# A minibinder against a Bacteroides heparinolyticus response regulator receiver domain

The starting design is a 72-residue minibinder that rests its first and third helices against the target, a response regulator receiver domain-containing protein from Bacteroides heparinolyticus. All structures and binding outcomes here are computed predictions, not measurements.

Target sequence: MNKNFKVIIVEDVKLELKGTEEIFRHEIPNAEVIGTAMTEQEFWTLMENGVPDLVLLDLGLGGSTTIGVDICRNIIKRYPDVHVLIFTGEILNEKLWVDVLEAGADGIILKTGELLTKTDVQAVMDGKKWSSIILS

Starting binder sequence: STEERIRELKRLLIQIFLGNLPPEALKAFIELLKEEFDSEIENLSEEERALMEKIIRILHNWVERAERRARR

Predicted structure:
């Protein structure tokens, strides 16, 4: 299968990172995972070595959503062509939603019981603003 | 109340995000929001004004990114 786009995964929980890699390997074969990072420092080092088409970013990095939102903002500021898809277990109240949208994320997927799907990733890569969260 | 209006504004931003409007439609919507903001500014709390200004800025940024990507 020819790869269509490159992905970096940012996740500080090792089992979740491995699970996400397996989703890409088995469910999203046109994505090439070119790196994984468990810390912000590791992420920026990866970016120096090769800019991806997509960053899959956990908001809860280091136990705080502030770090994840800041990473998203800095990706978009420095690399405006990179897509950022948030993949998070955090509860998204309206304030956190606004913070993520202000930072420039292209999509938000909740980890709660749902696996990341090819549809989620492809929607973002097709230029859609995307979420698994339904507004009531 | 002020809290209800703040929540409604945040939900509006989320709805616009998920609506995937083309840049031209988004620009038109931004102008409508600016007109509403200008007409209501004296009736808005400081929090409502700050949020409305933030929303308008976010929408402008989305237009700029969409136009940049279209030029590629």
């Amino acid at each position: 299968m020819n790869k269509n786009f490159k992905v970096i995964i940012v996740e500080d929980v090792k089992l979740e990172l491995k699970g996400t890699e397996e989703i890409f390997r088995h469910e999203i074969p046109n994505a090439e995972v070119i790196g994984t990072a468990m810390t912000e420092q590791e992420f920026w080092t990866l970016m120096e070595n090769g800019v991806p088409d997509l960053v899959l970013l956990d908001l809860g990095l280091g136990g705080s959503t502030t770090i994840g939102v800041d990473i998203c903002r800095n990706i978009i500021k420095r690399y405006p062509d990179v897509h950022v898809l948030i993949f998070t277990g955090e509860i998204l109240n309206e304030k956190l939603w606004v913070d993520v949208l202000e930072a420039g994320a292209d999509g938000i997927i909740l980890k709660t019981g749902e696996l990341l799907t090819k549809t989620d990733v492809q929607a973002v890569m097709d230029g859609k603003k995307w979420s698994s969260i339904i507004l009531s | 109340s002020t809290e209800e209006r703040i929540r409604e504004l945040k939900r509006l931003l989320i709805q616009i995000f998920l609506g995937n409007l083309p840049p031209e439609a988004l620009k038109a919507f931004i102008e409508l929001l600016k007109e509403e903001f200008d007409s209501e500014i004296e009736n808005l709390s400081e929090e409502e004004r700050a949020l409305m200004e933030k929303i308008i800025r976010i929408l402008h940024n989305w237009v700029e990114r969409a136009e940049r990507r279209a030029r590629r």

On binder helix 1, Leu13, Ile14 and Phe17 cover a hydrophobic patch formed by target Trp97, Val98, Leu101 and Leu135. Just beyond, binder Asn20 meets the target loop carrying Lys128 and Lys129. Binder helix 3 forms salt bridges with target Asp81, Glu102 and Asp106. Each trial alters the working design, meaning the best one so far.

## Trial 1: Positions 20 and 72

Changing asparagine 20 to leucine and arginine 72 to lysine gives a far worse predicted binder than the starting design. The variant has no reliable pose, and both changes are dropped. Binder Asn20 packs against target Lys128 and Lys129 and hydrogen-bonds to the Lys129 backbone, whereas Arg72 has no lasting contact. Position 20 is the likelier cause, though this pair cannot establish that.

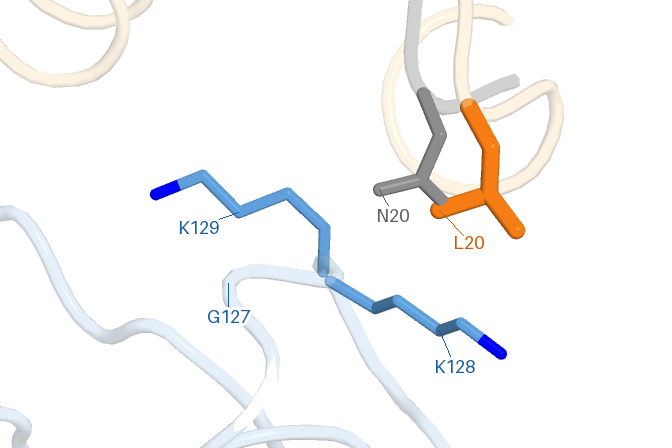
Asparagine 20 to leucine near target Gly127, Lys128 and Lys129, with the old side chain gray, the new one orange and target residues blue. Only one of the repeated predictions is pictured each time, with dashes for its possible hydrogen bonds; a bond that most other predictions lack is treated as absent in the text.

## Trial 2: Positions 17 and 20

Phenylalanine 17 to threonine, with asparagine 20 to glutamate, is predicted to make the design bind much worse. No dependable placement emerges, and neither change stays. Threonine is probably too small to replace the ring lying against target Trp97, Leu101, Asp106 and Lys129, but the effect of glutamate cannot be separated out.

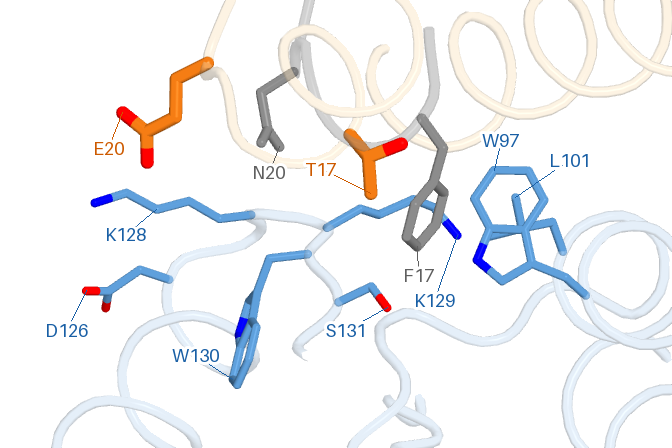
Phenylalanine 17 to threonine and asparagine 20 to glutamate, with target Trp97, Leu101, Lys128 and Lys129.

## Trial 3: Position 10

The sequence containing lysine 10 to isoleucine is predicted to bind more tightly and becomes the working design. Both side chains pack against target Glu94 and Val98, but a branched hydrocarbon plausibly suits the valine better than a flexible, charged lysine. Elsewhere, binder Leu18 gains contact with target Trp130, while binder Leu13 loses target Val98.

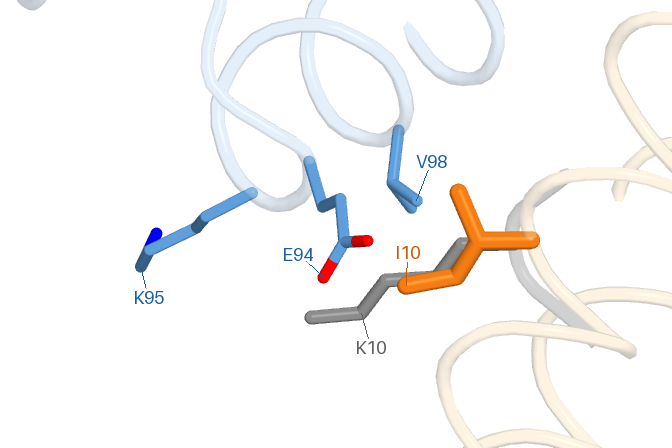
Lysine 10 to isoleucine beside target Glu94, Lys95 and Val98.

## Trial 4: Position 20

With asparagine 20 to leucine alone, the modelled complex is much looser, so Asn20 stays. Leucine still touches target Lys129 but loses Lys128 and the backbone hydrogen bond. Binder Phe17 picks up target Trp97, while binder Leu18 leaves target Trp130. A nonpolar side chain seems poorly matched to this loop, and could alone account for trial 1.

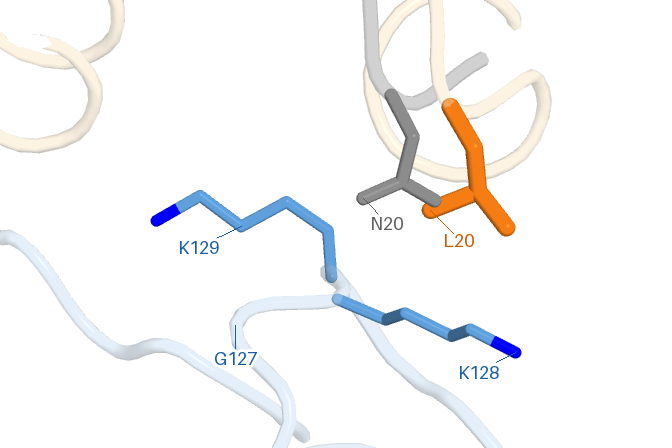
Asparagine 20 to leucine beside target Gly127, Lys128 and Lys129.

## Trial 5: Position 13

Put simply, leucine 13 to glutamine is expected to make the binder stick far less tightly, and it is discarded. Binder Leu13 lies against target Leu101, whereas the variant has no trustworthy pose. A polar amide is probably costly to bury against this hydrophobic patch.

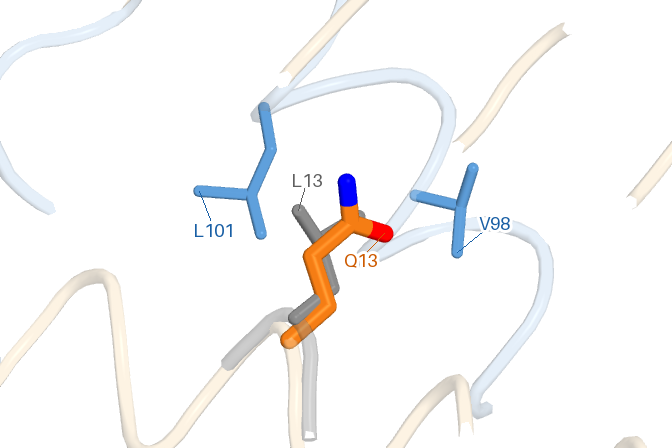
Leucine 13 to glutamine near target Val98 and Leu101.

## Trial 6: Position 20

The asparagine 20 to threonine variant is a much worse predicted binder and is set aside. Threonine preserves the hydrogen bond to the target Lys129 backbone but no longer packs against that residue or Lys128. The bond alone therefore appears insufficient, and the short, branched side chain may fit the loop poorly.

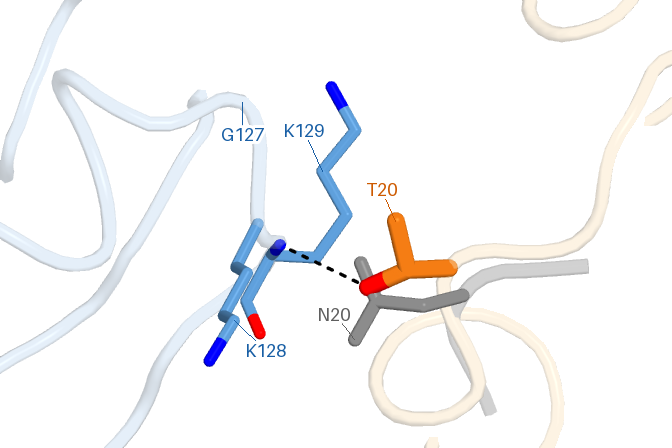
Asparagine 20 to threonine with target Gly127, Lys128 and Lys129.

## Trial 7: Position 57

Arginine 57 to glutamine makes little difference to predicted binding, and the working design keeps arginine. The salt bridge to target Glu102 disappears, with no stable contact replacing it. That ion pair seems dispensable, perhaps because binder Lys54 also pairs with the same glutamate.

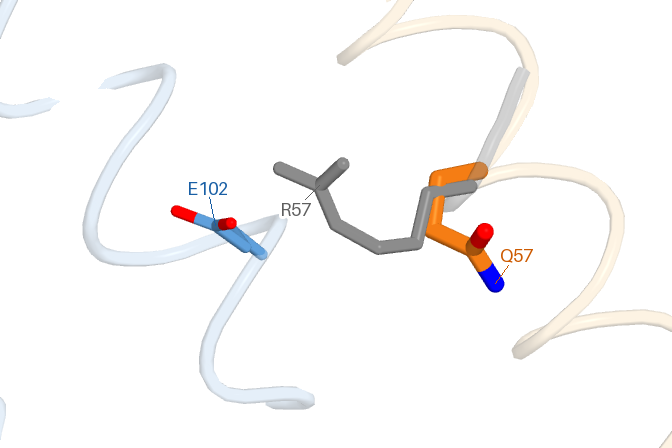
Arginine 57 to glutamine near target Glu102.

## Trial 8: Position 20

The sequence containing asparagine 20 to glutamine is predicted to bind more loosely and is not adopted. Glutamine retains the hydrogen bond to the target Lys129 backbone and the packing against Lys128, but loses packing against Lys129. The penalty is milder than with leucine or threonine, suggesting that both the amide and its reach matter.

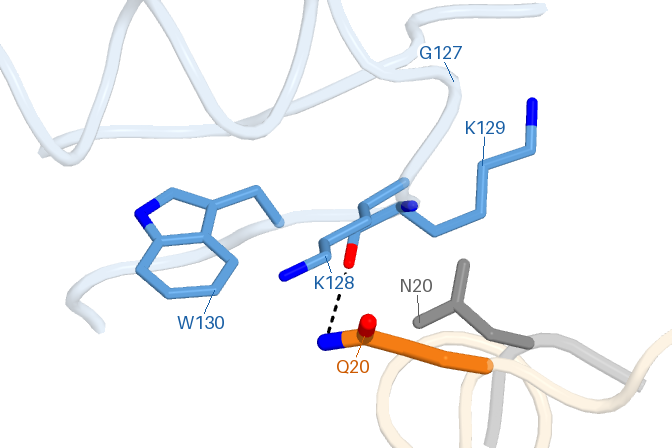
Asparagine 20 to glutamine alongside target Lys128, Lys129 and Trp130.

## Trial 9: Position 15

The complex bearing glutamine 15 to arginine is predicted to be about as tight as before, so the working design stands. Binder Gln15, on helix 1, has no persistent target contact, and arginine only grazes target Leu135 and Ser136. The position seems too peripheral for the extra length to help.

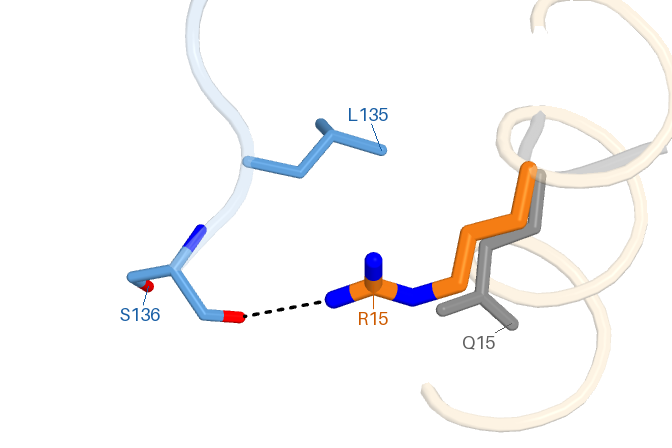
Glutamine 15 to arginine near target Leu135 and Ser136.

## Trial 10: Position 54

Lysine 54 to leucine is expected to leave the binder sticking much as before, and it is not kept. Lysine packs against target Glu102 and forms a salt bridge with it, while leucine just brushes target Val98 and Glu102. Binder Arg57 also loses its bridge, so charge pairing with Glu102 appears to contribute little.

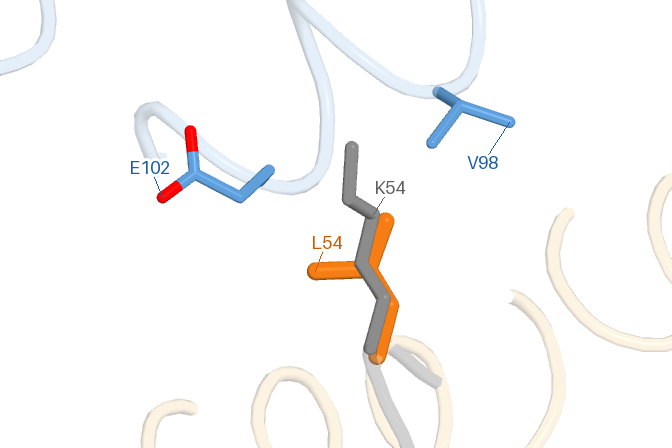
Lysine 54 to leucine beside target Val98 and Glu102.

## Trial 11: Position 58

Isoleucine 58 to threonine gives a worse predicted binder, so Ile58 remains. Threonine keeps the packing against target Glu102 and adds Leu101. Binder Leu51 and Lys54 reach target Val98, and Lys54 pairs with target Asp99, but binder Arg69 loses its hydrogen bond to the target Val82 backbone. These mixed shifts do not readily explain the decline, though reduced hydrophobic bulk may contribute.

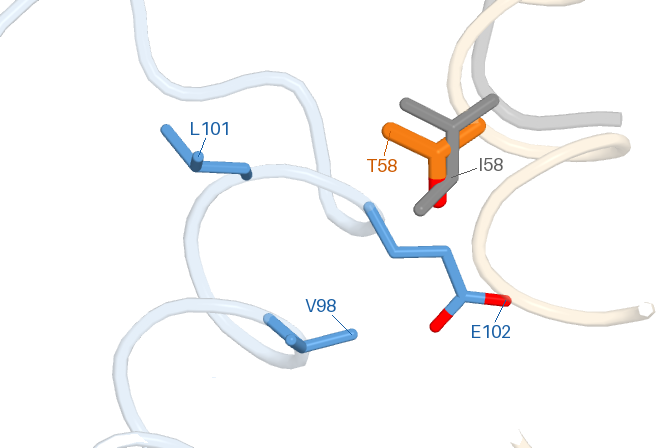
Isoleucine 58 to threonine with target Val98, Leu101 and Glu102.

## Trial 12: Positions 13 and 68

Leucine 13 to valine, with arginine 68 to valine, makes predicted binding much worse, and both are dropped. Binder Val13 scarcely reaches target Leu101. Binder Val68 gives up arginine's packing on target Pro80 and its salt bridge to Asp81, which it now only skims. Both shorter side chains lose contact, so either could be responsible.

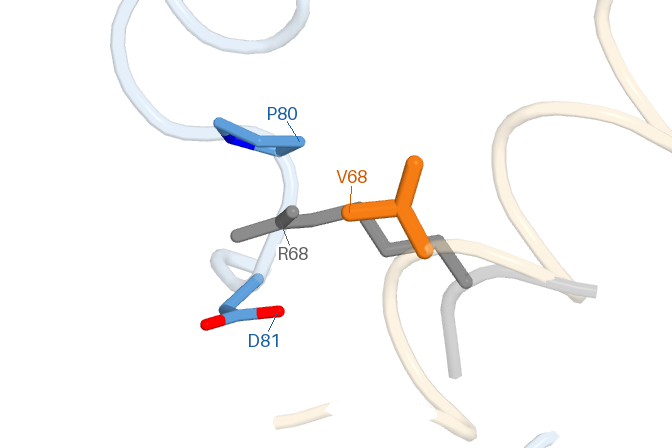
Arginine 68 to valine near target Pro80 and Asp81.

## Trial 13: Positions 10 and 65

The sequence containing isoleucine 10 to phenylalanine and arginine 65 to tyrosine is predicted to bind far more loosely and is discarded. It yields no reliable pose. In the working design, Ile10 lies against target Glu94 and Val98, while Arg65 touches target Ile76, hydrogen-bonds to the Gly104 backbone and pairs with Asp106. Either new ring might crowd its site.

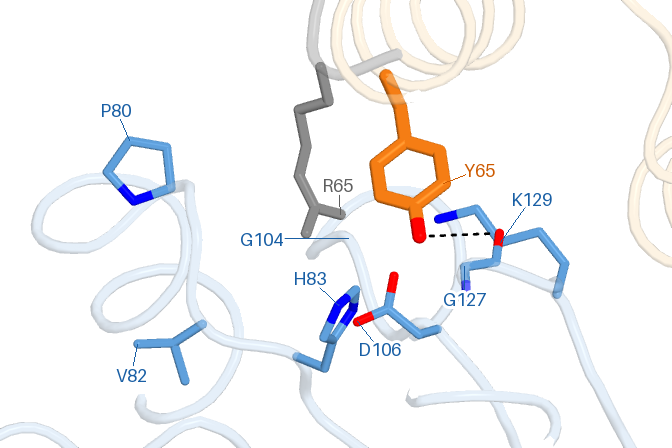
Arginine 65 to tyrosine among target Pro80, Gly104, Asp106 and Lys129.

## Trial 14: Position 17

With phenylalanine 17 to leucine, the computed complex is much looser, and the change is rejected. Leucine keeps contact with target Leu101 and Lys129 but not Asp106. Neighbors shift too: binder Asn20 stops packing on target Lys129, and binder Trp62 moves from target Leu101 to Lys129. Hydrophobicity alone seems insufficient at a site that may need a broad ring.

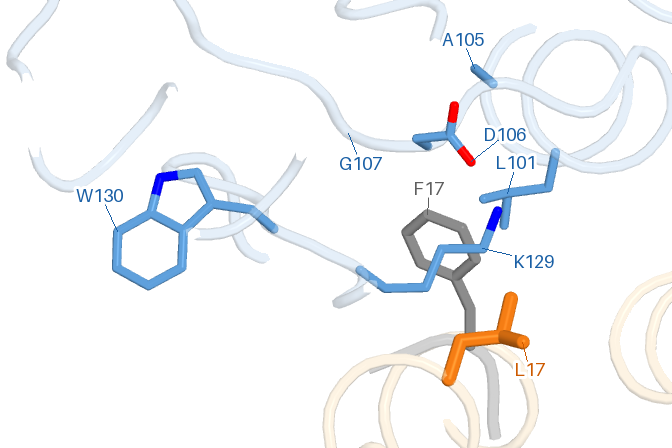
Phenylalanine 17 to leucine amid target Leu101, Asp106 and Lys129.

## Trial 15: Position 58

Isoleucine 58 to lysine is expected to make the binder stick far less tightly, so isoleucine stays. Although lysine could in principle pair with target Glu102, which Ile58 packs against, no credible pose results. Together with the threonine variant, this suggests a preference for a nonpolar side chain.

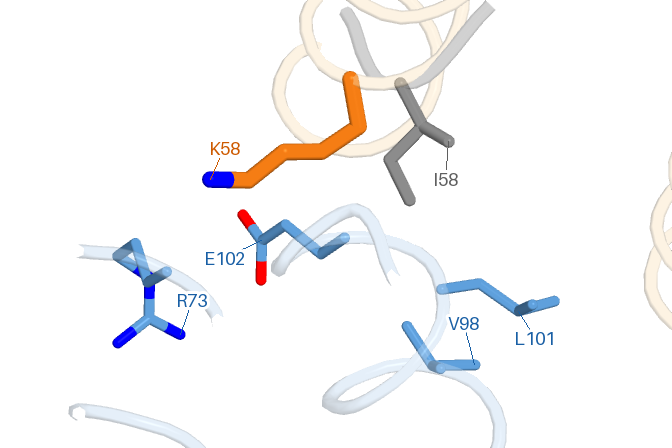
Isoleucine 58 to lysine, laid onto the earlier design's pose, near target Val98, Leu101 and Glu102.

## Trial 16: Positions 65 and 68

Arginine 65 to histidine, with arginine 68 to tyrosine, gives a better predicted binder, and both enter the working design. Binder His65 keeps contact with target Ile76 and trades the Gly104 and Asp106 interactions for packing and a backbone hydrogen bond at Pro80. Arginine's unfavorable closeness to target Lys129 also goes. Binder Tyr68 packs on target Pro80 without the former Asp81 salt bridge, and binder Arg69 gains a hydrogen bond to that proline's backbone. Rings often sit well against proline, which may explain the gain, but neither change can take sole credit.

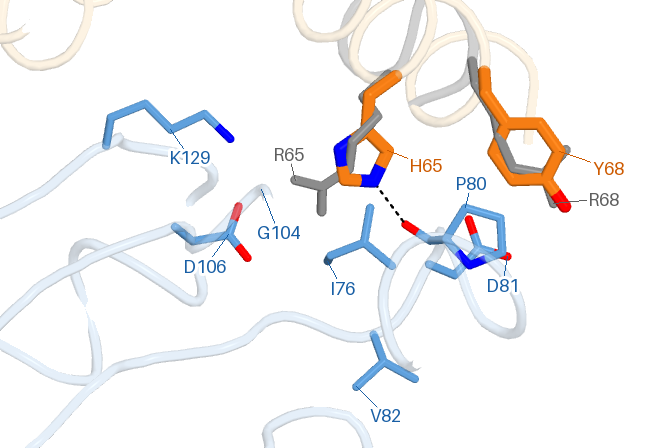
Arginine 65 to histidine and arginine 68 to tyrosine around target Ile76, Pro80, Asp81 and Asp106.

## Trial 17: Position 17

Phenylalanine 17 to tryptophan makes the design bind better in the prediction and is carried forward. Tryptophan retains target Leu101, Asp106 and Lys129, extends to Gly107, Ile108 and Ser131, and replaces packing on Ala105 with a hydrogen bond to its backbone. Binder Arg7 and Ile10 also gain contact with target Leu135. The larger ring, with its NH donor, seems to fill this site more completely than phenylalanine or leucine.

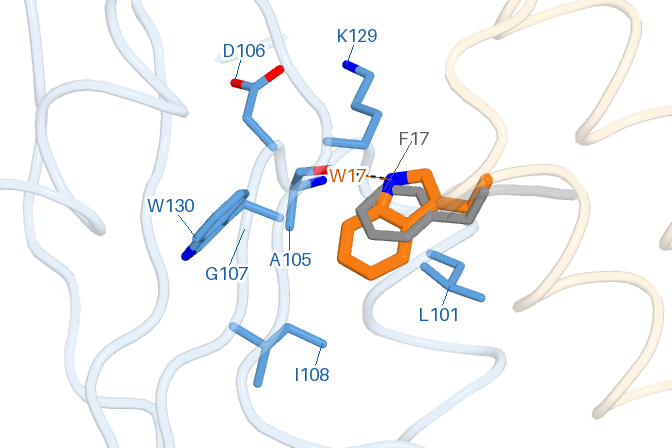
Phenylalanine 17 to tryptophan among target Leu101, Ala105, Asp106, Ile108 and Lys129.

## Trial 18: Position 68

The sequence containing tyrosine 68 to histidine is predicted to bind about as tightly, so Tyr68 is retained. Histidine preserves the packing on target Pro80 and adds a hydrogen bond to Asp81. Either ring appears adequate, and the extra bond brings no evident benefit.

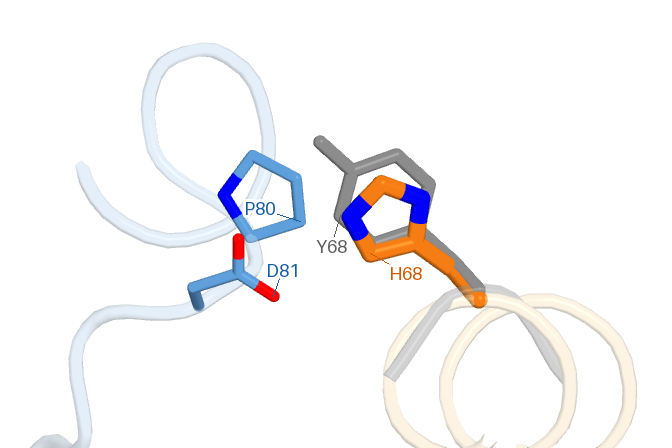
Tyrosine 68 to histidine beside target Pro80 and Asp81.

## The resulting design

The best design comes from trial 17 and differs from the start by Ile10, Trp17, His65 and Tyr68. It is predicted to bind far better than the starting design, with a confidently modelled interface.

Final binder sequence: STEERIRELIRLLIQIWLGNLPPEALKAFIELLKEEFDSEIENLSEEERALMEKIIRILHNWVEHAEYRARR

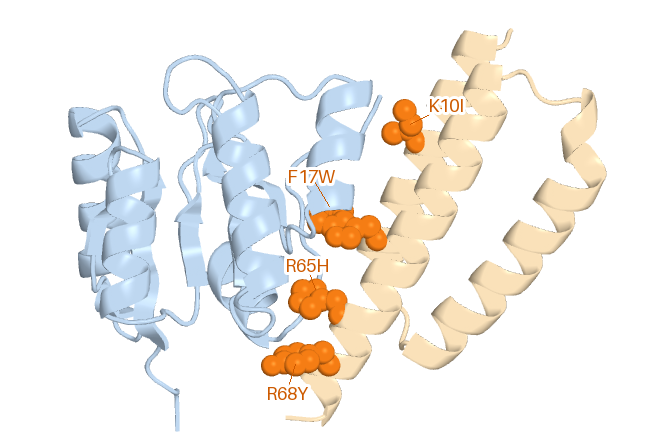
The whole final complex, with the target pale blue, the binder pale orange and side chains that differ from the start as orange spheres.

## What this target wants from a binder

The predictions favor a hydrophobic face on binder helix 1, with Ile10, Leu13 and Ile14 covering target Trp97, Val98, Leu101 and Leu135. Position 17 does best with a large aromatic, especially tryptophan, between target Leu101 and Lys129. Position 20 favors asparagine, which both packs against the target Lys128–Lys129 loop and hydrogen-bonds to its backbone.

On binder helix 3, they favor nonpolar isoleucine at 58, and histidine at 65 together with tyrosine or histidine at 68 against target Pro80. Binder Arg7, Arg11, Trp62 and Arg69 also hold the modelled interface, though none is varied here.

The changes to avoid, according to the predictions, are a polar side chain at binder position 13 or 58, a smaller one at 17, and replacement of Asn20. Positions 15, 54 and 57 tolerate the substitutions tried, and salt bridges to target Glu102 appear to matter less than well-fitted packing.